Engineer: What is the target, and where does the binder sit?

Analyst: It is the protein component of ribonuclease P from Candidatus Curtissbacteria. A nanobody binds across strands and neighboring loops rich in lysine, with exposed hydrophobic patches. All structures and outcomes here are model predictions, and experiments might disagree.

Engineer: The target sequence is: MLPSKSRLKTSFFRSESKKYKKRVWGKNIVLSFEKGSGQLKAGVVVSKKIAALATRRNRIKRMIYESLRGYQDKLNGDLVIIVKEDLADLKKAEVEKILQPLLKKLI

The starting nanobody is: EVKLVESGGGLVQPGGSLRLSCAASGSTEGALLMGWYRQTPGKQRDLVADILGGNVPSYGDSVKGRFTISRDNTKNTVYLQMNSLKPEDTAVYYCYGFNEDDGFYWGQGTQVTVSS

Predicted structure:
Amino acid sequence: MLPSKSRLKTSFFRSESKKYKKRVWGKNIVLSFEKGSGQLKAGVVVSKKIAALATRRNRIKRMIYESLRGYQDKLNGDLVIIVKEDLADLKKAEVEKILQPLLKKLI
Amino acid sequence: EVKLVESGGGLVQPGGSLRLSCAASGSTEGALLMGWYRQTPGKQRDLVADILGGNVPSYGDSVKGRFTISRDNTKNTVYLQMNSLKPEDTAVYYCYGFNEDDGFYWGQGTQVTVSS
């Protein structure tokens, strides 16, 4: 699981970045990746419209951060993950199965 | 409820320019992501350009270098400057947005036609 200190702050979205950016659109998730030389940092965004309860949003975020464990050595840069659907009722393995093909497009 | 209003479409000759605008209303927080996709009949949606936060643009390969996306956060408005237009740019252009409160939302579309 990515540690909490590796989470992107809101200020990341306002920074001026000159690195190239890649967007990957999936059914359930949008990825935005800025390749860099640093360790993987990731932020997960879950709208209140898809998951009104904070506990559900936090569960979705935890499962996604757990799924990123295998990519810390494969992705270098800043990753934003926007969740399009309520995934809180899925098992961790099902979330990994959704994410893996999308993350591979970033390598 | 967020409403998106697109404008600036029309008929233009190859090599010409158009500027599309998309104004958002009804949002309690500014959009985290705003952008444009286009739809040609019988083809898949083509993601044209979007901007994450205030300053992180992304472009589709077919428009890179010709189109410029920008936003005015004080007006909740996103713009698409389209230069060096080609017949293959003919499509209905749809604005979209996302924020944490309202999720994804879409406009009604504006027609862009590039024809001699």

Analyst: Numbering runs sequentially along each chain, without an antibody scheme. Each mutant is built from and compared with the reference, the best design so far.

Engineer: Does E to Y at position 100, in CDR3, strengthen binding?

Analyst: No, predicted binding weakens. The binder's E100 touches target V45 and forms a backbone hydrogen bond with target K48. Tyrosine yields no reliable model of the complex, so a poorly fitting ring is only a guess.

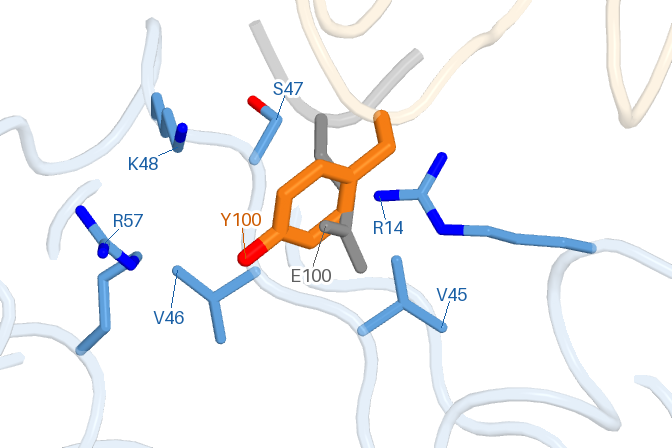
E to Y at position 100 near target V45 and K48, with the old side chain gray, the new one orange and target residues blue. Here and below, any dashes link polar atoms that lie close in one sampled model; some don't hold up in repeat predictions, and the text doesn't count them.

Engineer: What's the likely effect of V to R at position 56, in CDR2, with D to E at 101, in CDR3?

Analyst: Likely a large gain in binding, making this the reference. Like valine, arginine contacts target K21 and R23, but it adds a salt bridge to E34 and hydrogen bonds to S15 and the F12 backbone. Position 101 keeps its salt bridge to target K48. The new contacts suggest arginine matters more, though this mutant cannot separate the edits.

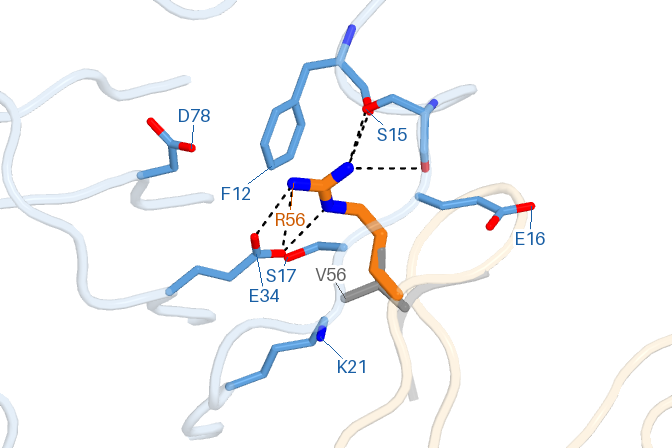
V to R at position 56, with target F12, S15, K21 and E34.

Engineer: True or false: N to S at position 55, in CDR2, weakens binding.

Analyst: False; predicted binding barely shifts, and N55 stays. Either small polar side chain rests against target E16, which may explain the tolerance. The binder's L52 also reaches target F13, without evident benefit.

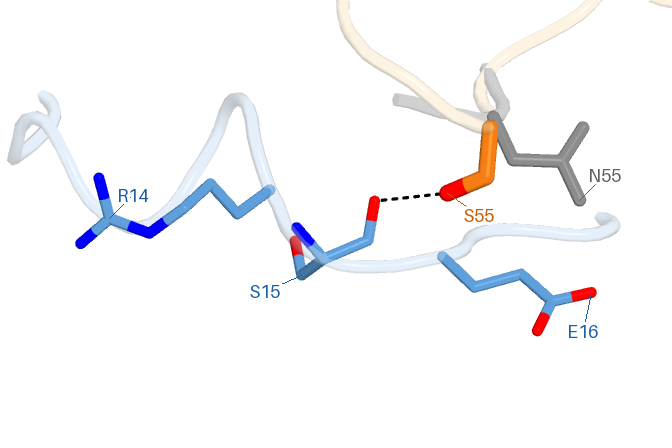
N to S at position 55, beside target R14, S15 and E16.

Engineer: Do L to Y at position 52 and G to I at 54, both in CDR2, improve binding?

Analyst: No, predicted binding falls sharply. In the reference, L52 lies against target V80, and G54 hydrogen-bonds backbone to backbone with target F13. The mutant cannot be placed reliably. Extra bulk may crowd this loop, but either edit could be responsible.

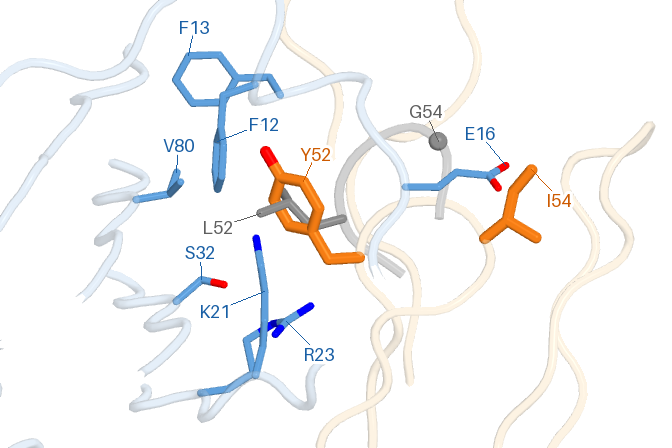
L to Y at position 52 and G to I at 54, near target F13 and V80.

Engineer: What should we expect from S to Y at position 58, in CDR2?

Analyst: Likely a gain, and this becomes the reference. Serine's hydrogen bond to the target K21 backbone goes, while tyrosine still lies against K21 and R23, whose long side chains plausibly suit a ring. Nearby contacts rearrange: binder P57 now bonds to K21, and R56 gives up K21 and R23. The binder's W106 also meets target W25.

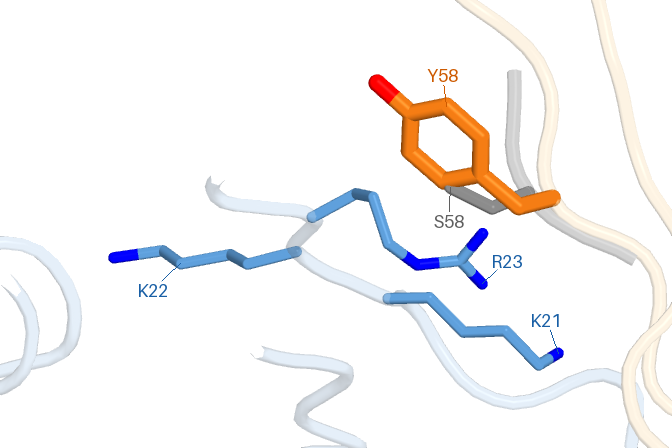
S to Y at position 58, alongside target K21, K22 and R23.

Engineer: True or false: R to L at position 56 makes a weaker binder.

Analyst: True, much weaker in the prediction. Arginine pairs with target E34 and hydrogen-bonds to F12 and S15. Leucine's side chain can do neither, which may be why no dependable complex emerges.

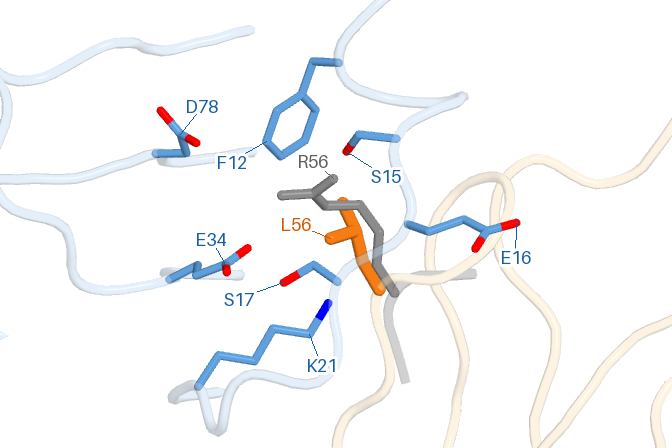
R to L at position 56, near target F12, S15 and E34.

Engineer: Does E to R at position 100 bring stronger binding?

Analyst: Yes, stronger binding is predicted, and R100 joins the reference. Both residues touch target V45 and make the backbone bond to K48, so the contacts don't explain the gain. Nor does simple charge matching, since this target is already strongly basic.

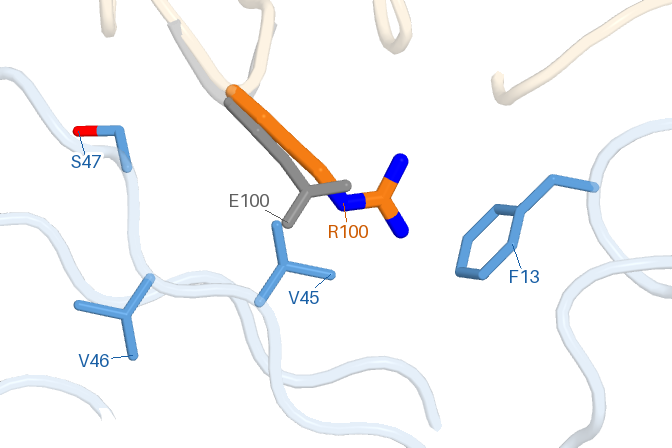
E to R at position 100, near target F13, V45 and S47.

Engineer: What's the likely effect of G to L at position 53, in CDR2?

Analyst: Likely a large loss. Glycine only grazes target F13, and leucine adds just a brush with S15. Meanwhile binder L52 loses target F13 and V80, and N55 loses a backbone bond to target S17. Glycine probably permits a loop shape its neighbors need.

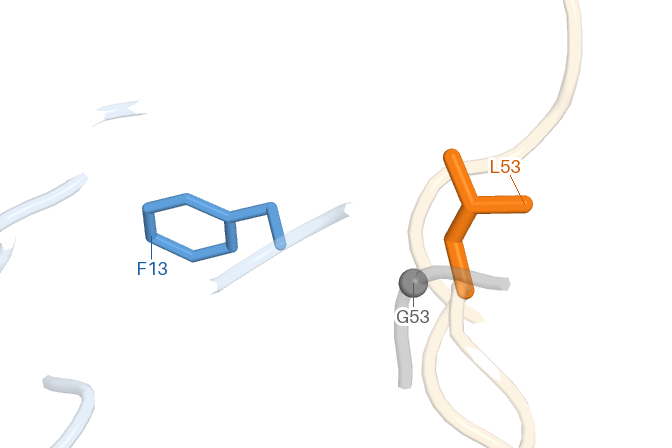
G to L at position 53, beside target F13.

Engineer: True or false: D to E at position 102, in CDR3, weakens binding.

Analyst: False; computed binding hardly moves, so D102 stays. Both acids merely skim target K49, and the extra length creates no salt bridge. Binder F104 picks up target V30, to no clear effect.

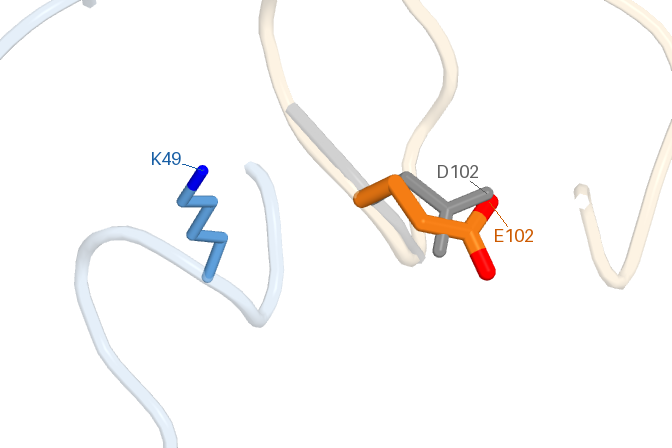
D to E at position 102, near target K49.

Engineer: Does R to L at position 100 beat the reference?

Analyst: No, modelled binding weakens. The backbone bond to target K48 survives, but contact with V45 disappears, and binder E101 no longer nestles against K48. Although leucine is hydrophobic, its branched shape may reach V45 less readily than an unbranched chain does.

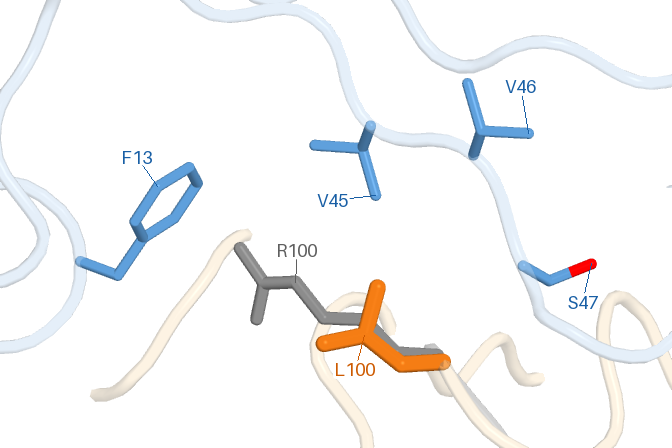
R to L at position 100, near target V45, V46 and S47.

Engineer: What's the likely result of R to G at position 56 with Y to N at 58?

Analyst: Likely a large loss. Glycine has a backbone bond to target S17 but none of arginine's links to F12, S15 and E34. Asparagine hydrogen-bonds to target Y20 and keeps K21 and R23, but loses K22. Binder N55 also leaves target E16 and S17. Both edits may contribute, and the new bonds apparently cannot compensate.

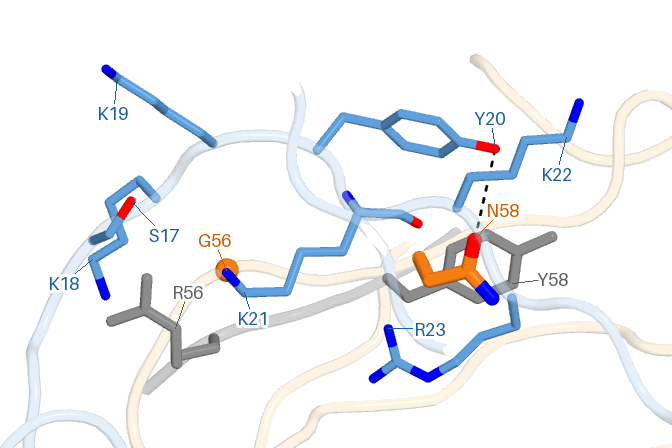
R to G at position 56 and Y to N at 58, along target S17 through R23.

Engineer: True or false: D to N at position 102 weakens binding.

Analyst: False; predicted binding is about the same, and the reference stands. Asparagine, like aspartate, sits at the fringe of target K49, though binder E101 loses some contact with target K48. The charge at 102 seems dispensable.

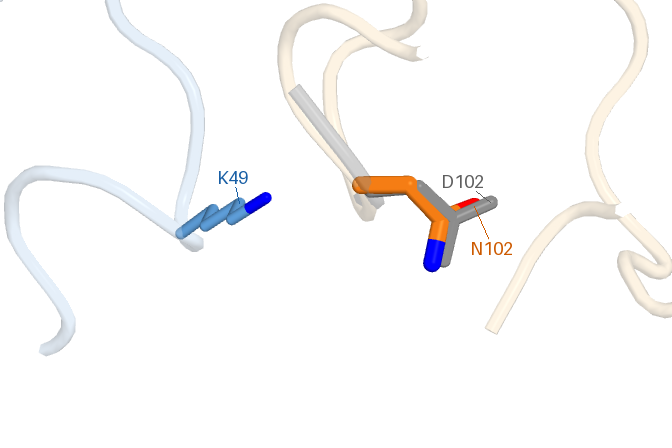
D to N at position 102, near target K49.

Engineer: Does D to M at position 50, in CDR2, strengthen binding?

Analyst: No, predicted binding drops steeply. Aspartate forms a salt bridge with target R23, which neutral methionine cannot replace. The mutant has no trustworthy placement, consistent with that charge pair anchoring the binder.

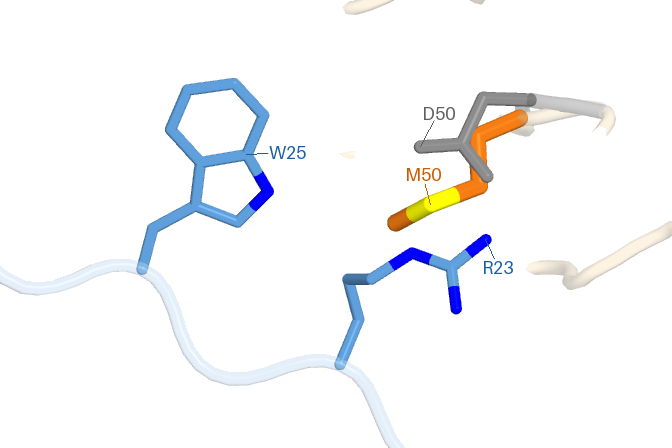
D to M at position 50, laid onto the earlier design's pose, with target R23 and W25.

Engineer: What's the likely effect of R to P at position 56?

Analyst: Likely a large loss, with no credible bound arrangement. Proline cannot supply arginine's salt bridge to target E34 or its hydrogen bonds to F12 and S15. It also restricts the backbone, but leucine's similar result suggests losing arginine is enough.

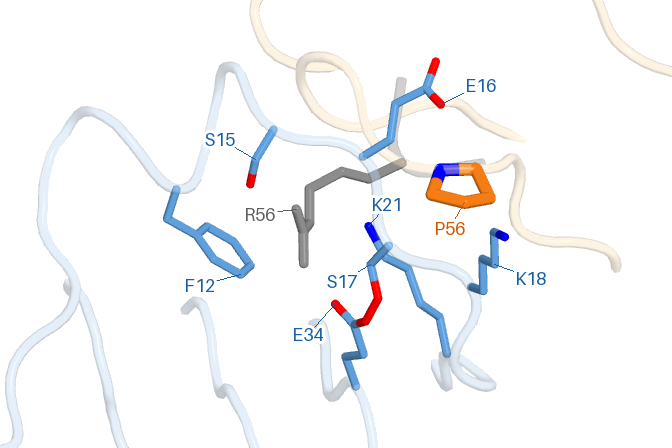
R to P at position 56, near target F12, S15 and E34.

Engineer: True or false: Y to S at position 58 makes a weaker binder.

Analyst: True, it is predicted to be weaker. Serine regains its hydrogen bond to the target K21 backbone, but tyrosine's spread across K21, K22 and R23 shrinks to side-chain contact with R23. Broad coverage seems worth more here than that bond.

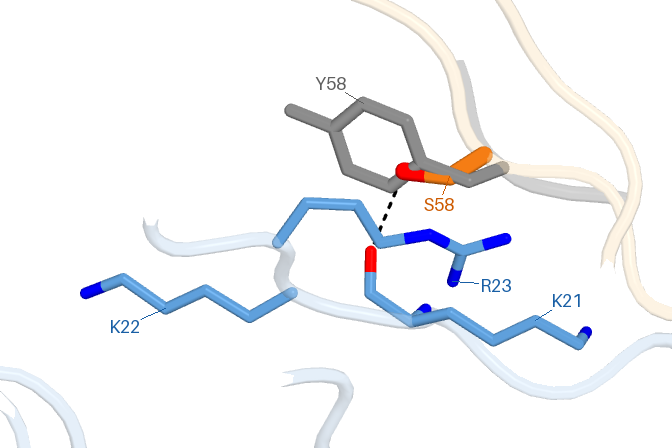
Y to S at position 58, alongside target K21, K22 and R23.

Engineer: Do G to Y at position 53 and Y to H at 96, in CDR3, improve binding?

Analyst: No, computed binding is far weaker. Y53 gains real contact with target F13 and R14, and position 96 still meets target W25. Yet binder L52 and N55 lose the same contacts as with leucine at 53. That points toward a disturbed CDR2, although histidine's share is unresolved.

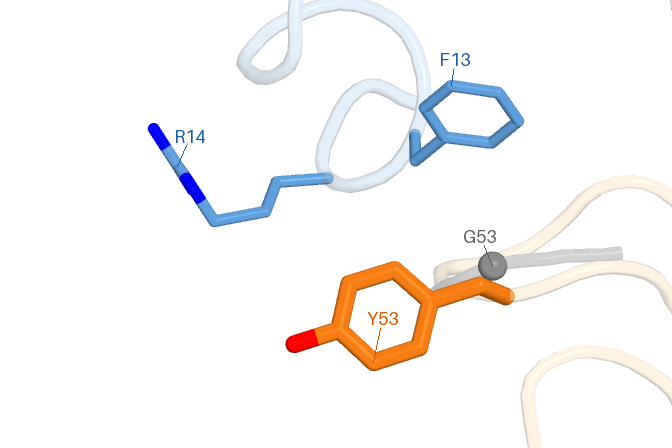
G to Y at position 53, beside target F13 and R14.

Engineer: What's the likely effect of R to V at position 56?

Analyst: Likely a large loss. Valine touches only target S17, giving up F12, S15, E16 and E34, while binder N55 and P57 lose their backbone bonds to the target. With E101 retained, this isolates arginine's contribution and suggests it also steadies its neighbors.

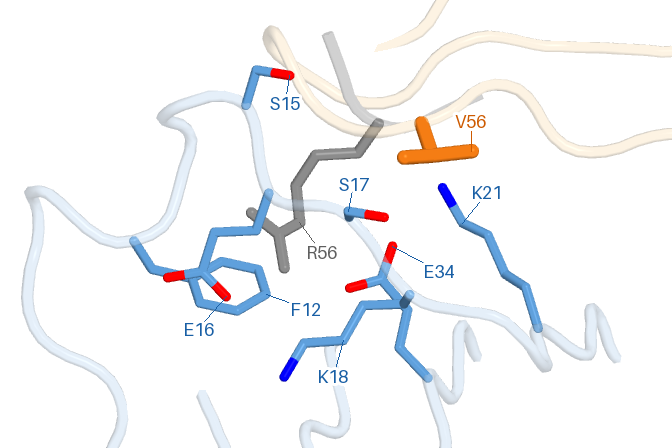
R to V at position 56, near target F12, S15, S17 and E34.

Engineer: Which design comes out best overall?

Analyst: The one carrying R56, Y58, R100 and E101. It is predicted to bind far better than the start, with a confidently modelled interface.

Its sequence is: EVKLVESGGGLVQPGGSLRLSCAASGSTEGALLMGWYRQTPGKQRDLVADILGGNRPYYGDSVKGRFTISRDNTKNTVYLQMNSLKPEDTAVYYCYGFNREDGFYWGQGTQVTVSS

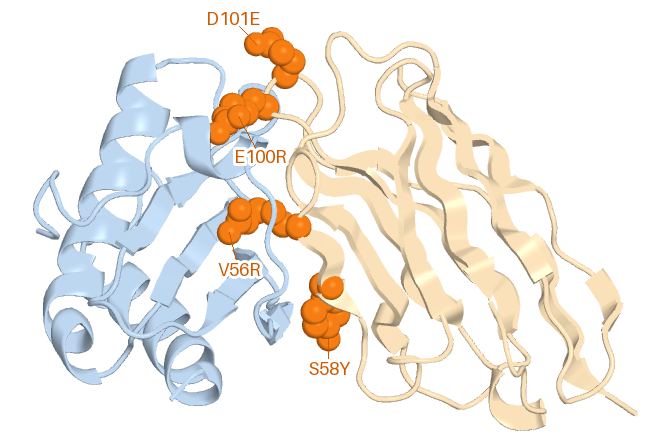
The whole final complex, with the target pale blue, the binder pale orange and side chains that differ from the start as orange spheres.

Engineer: So what does this target want from a binder?

Analyst: The predictions favor specific charge pairs in CDR2: arginine at 56, reaching target E34 and hydrogen-bonding to F12 and S15, and aspartate at 50, facing target R23. They favor tyrosine at 58 across target K21 to R23, and glycine at 53. The pairing of L52 and G54, against target V80 and F13, is also best kept.

In CDR3, arginine is the best option tried at 100, beside target V45, and an acid at 101 pairs with target K48. Binder Y96, F98, F104 and W106 provide aromatic cover over target W25, V45 and I82, though none is tested alone. Positions 55 and 102 tolerate the conservative edits tried.

The predictions argue against bulk at 53, enlarging 52 and 54 together, leucine or tyrosine at 100, and above all trading the charged side chains at 50 or 56 for nonpolar ones.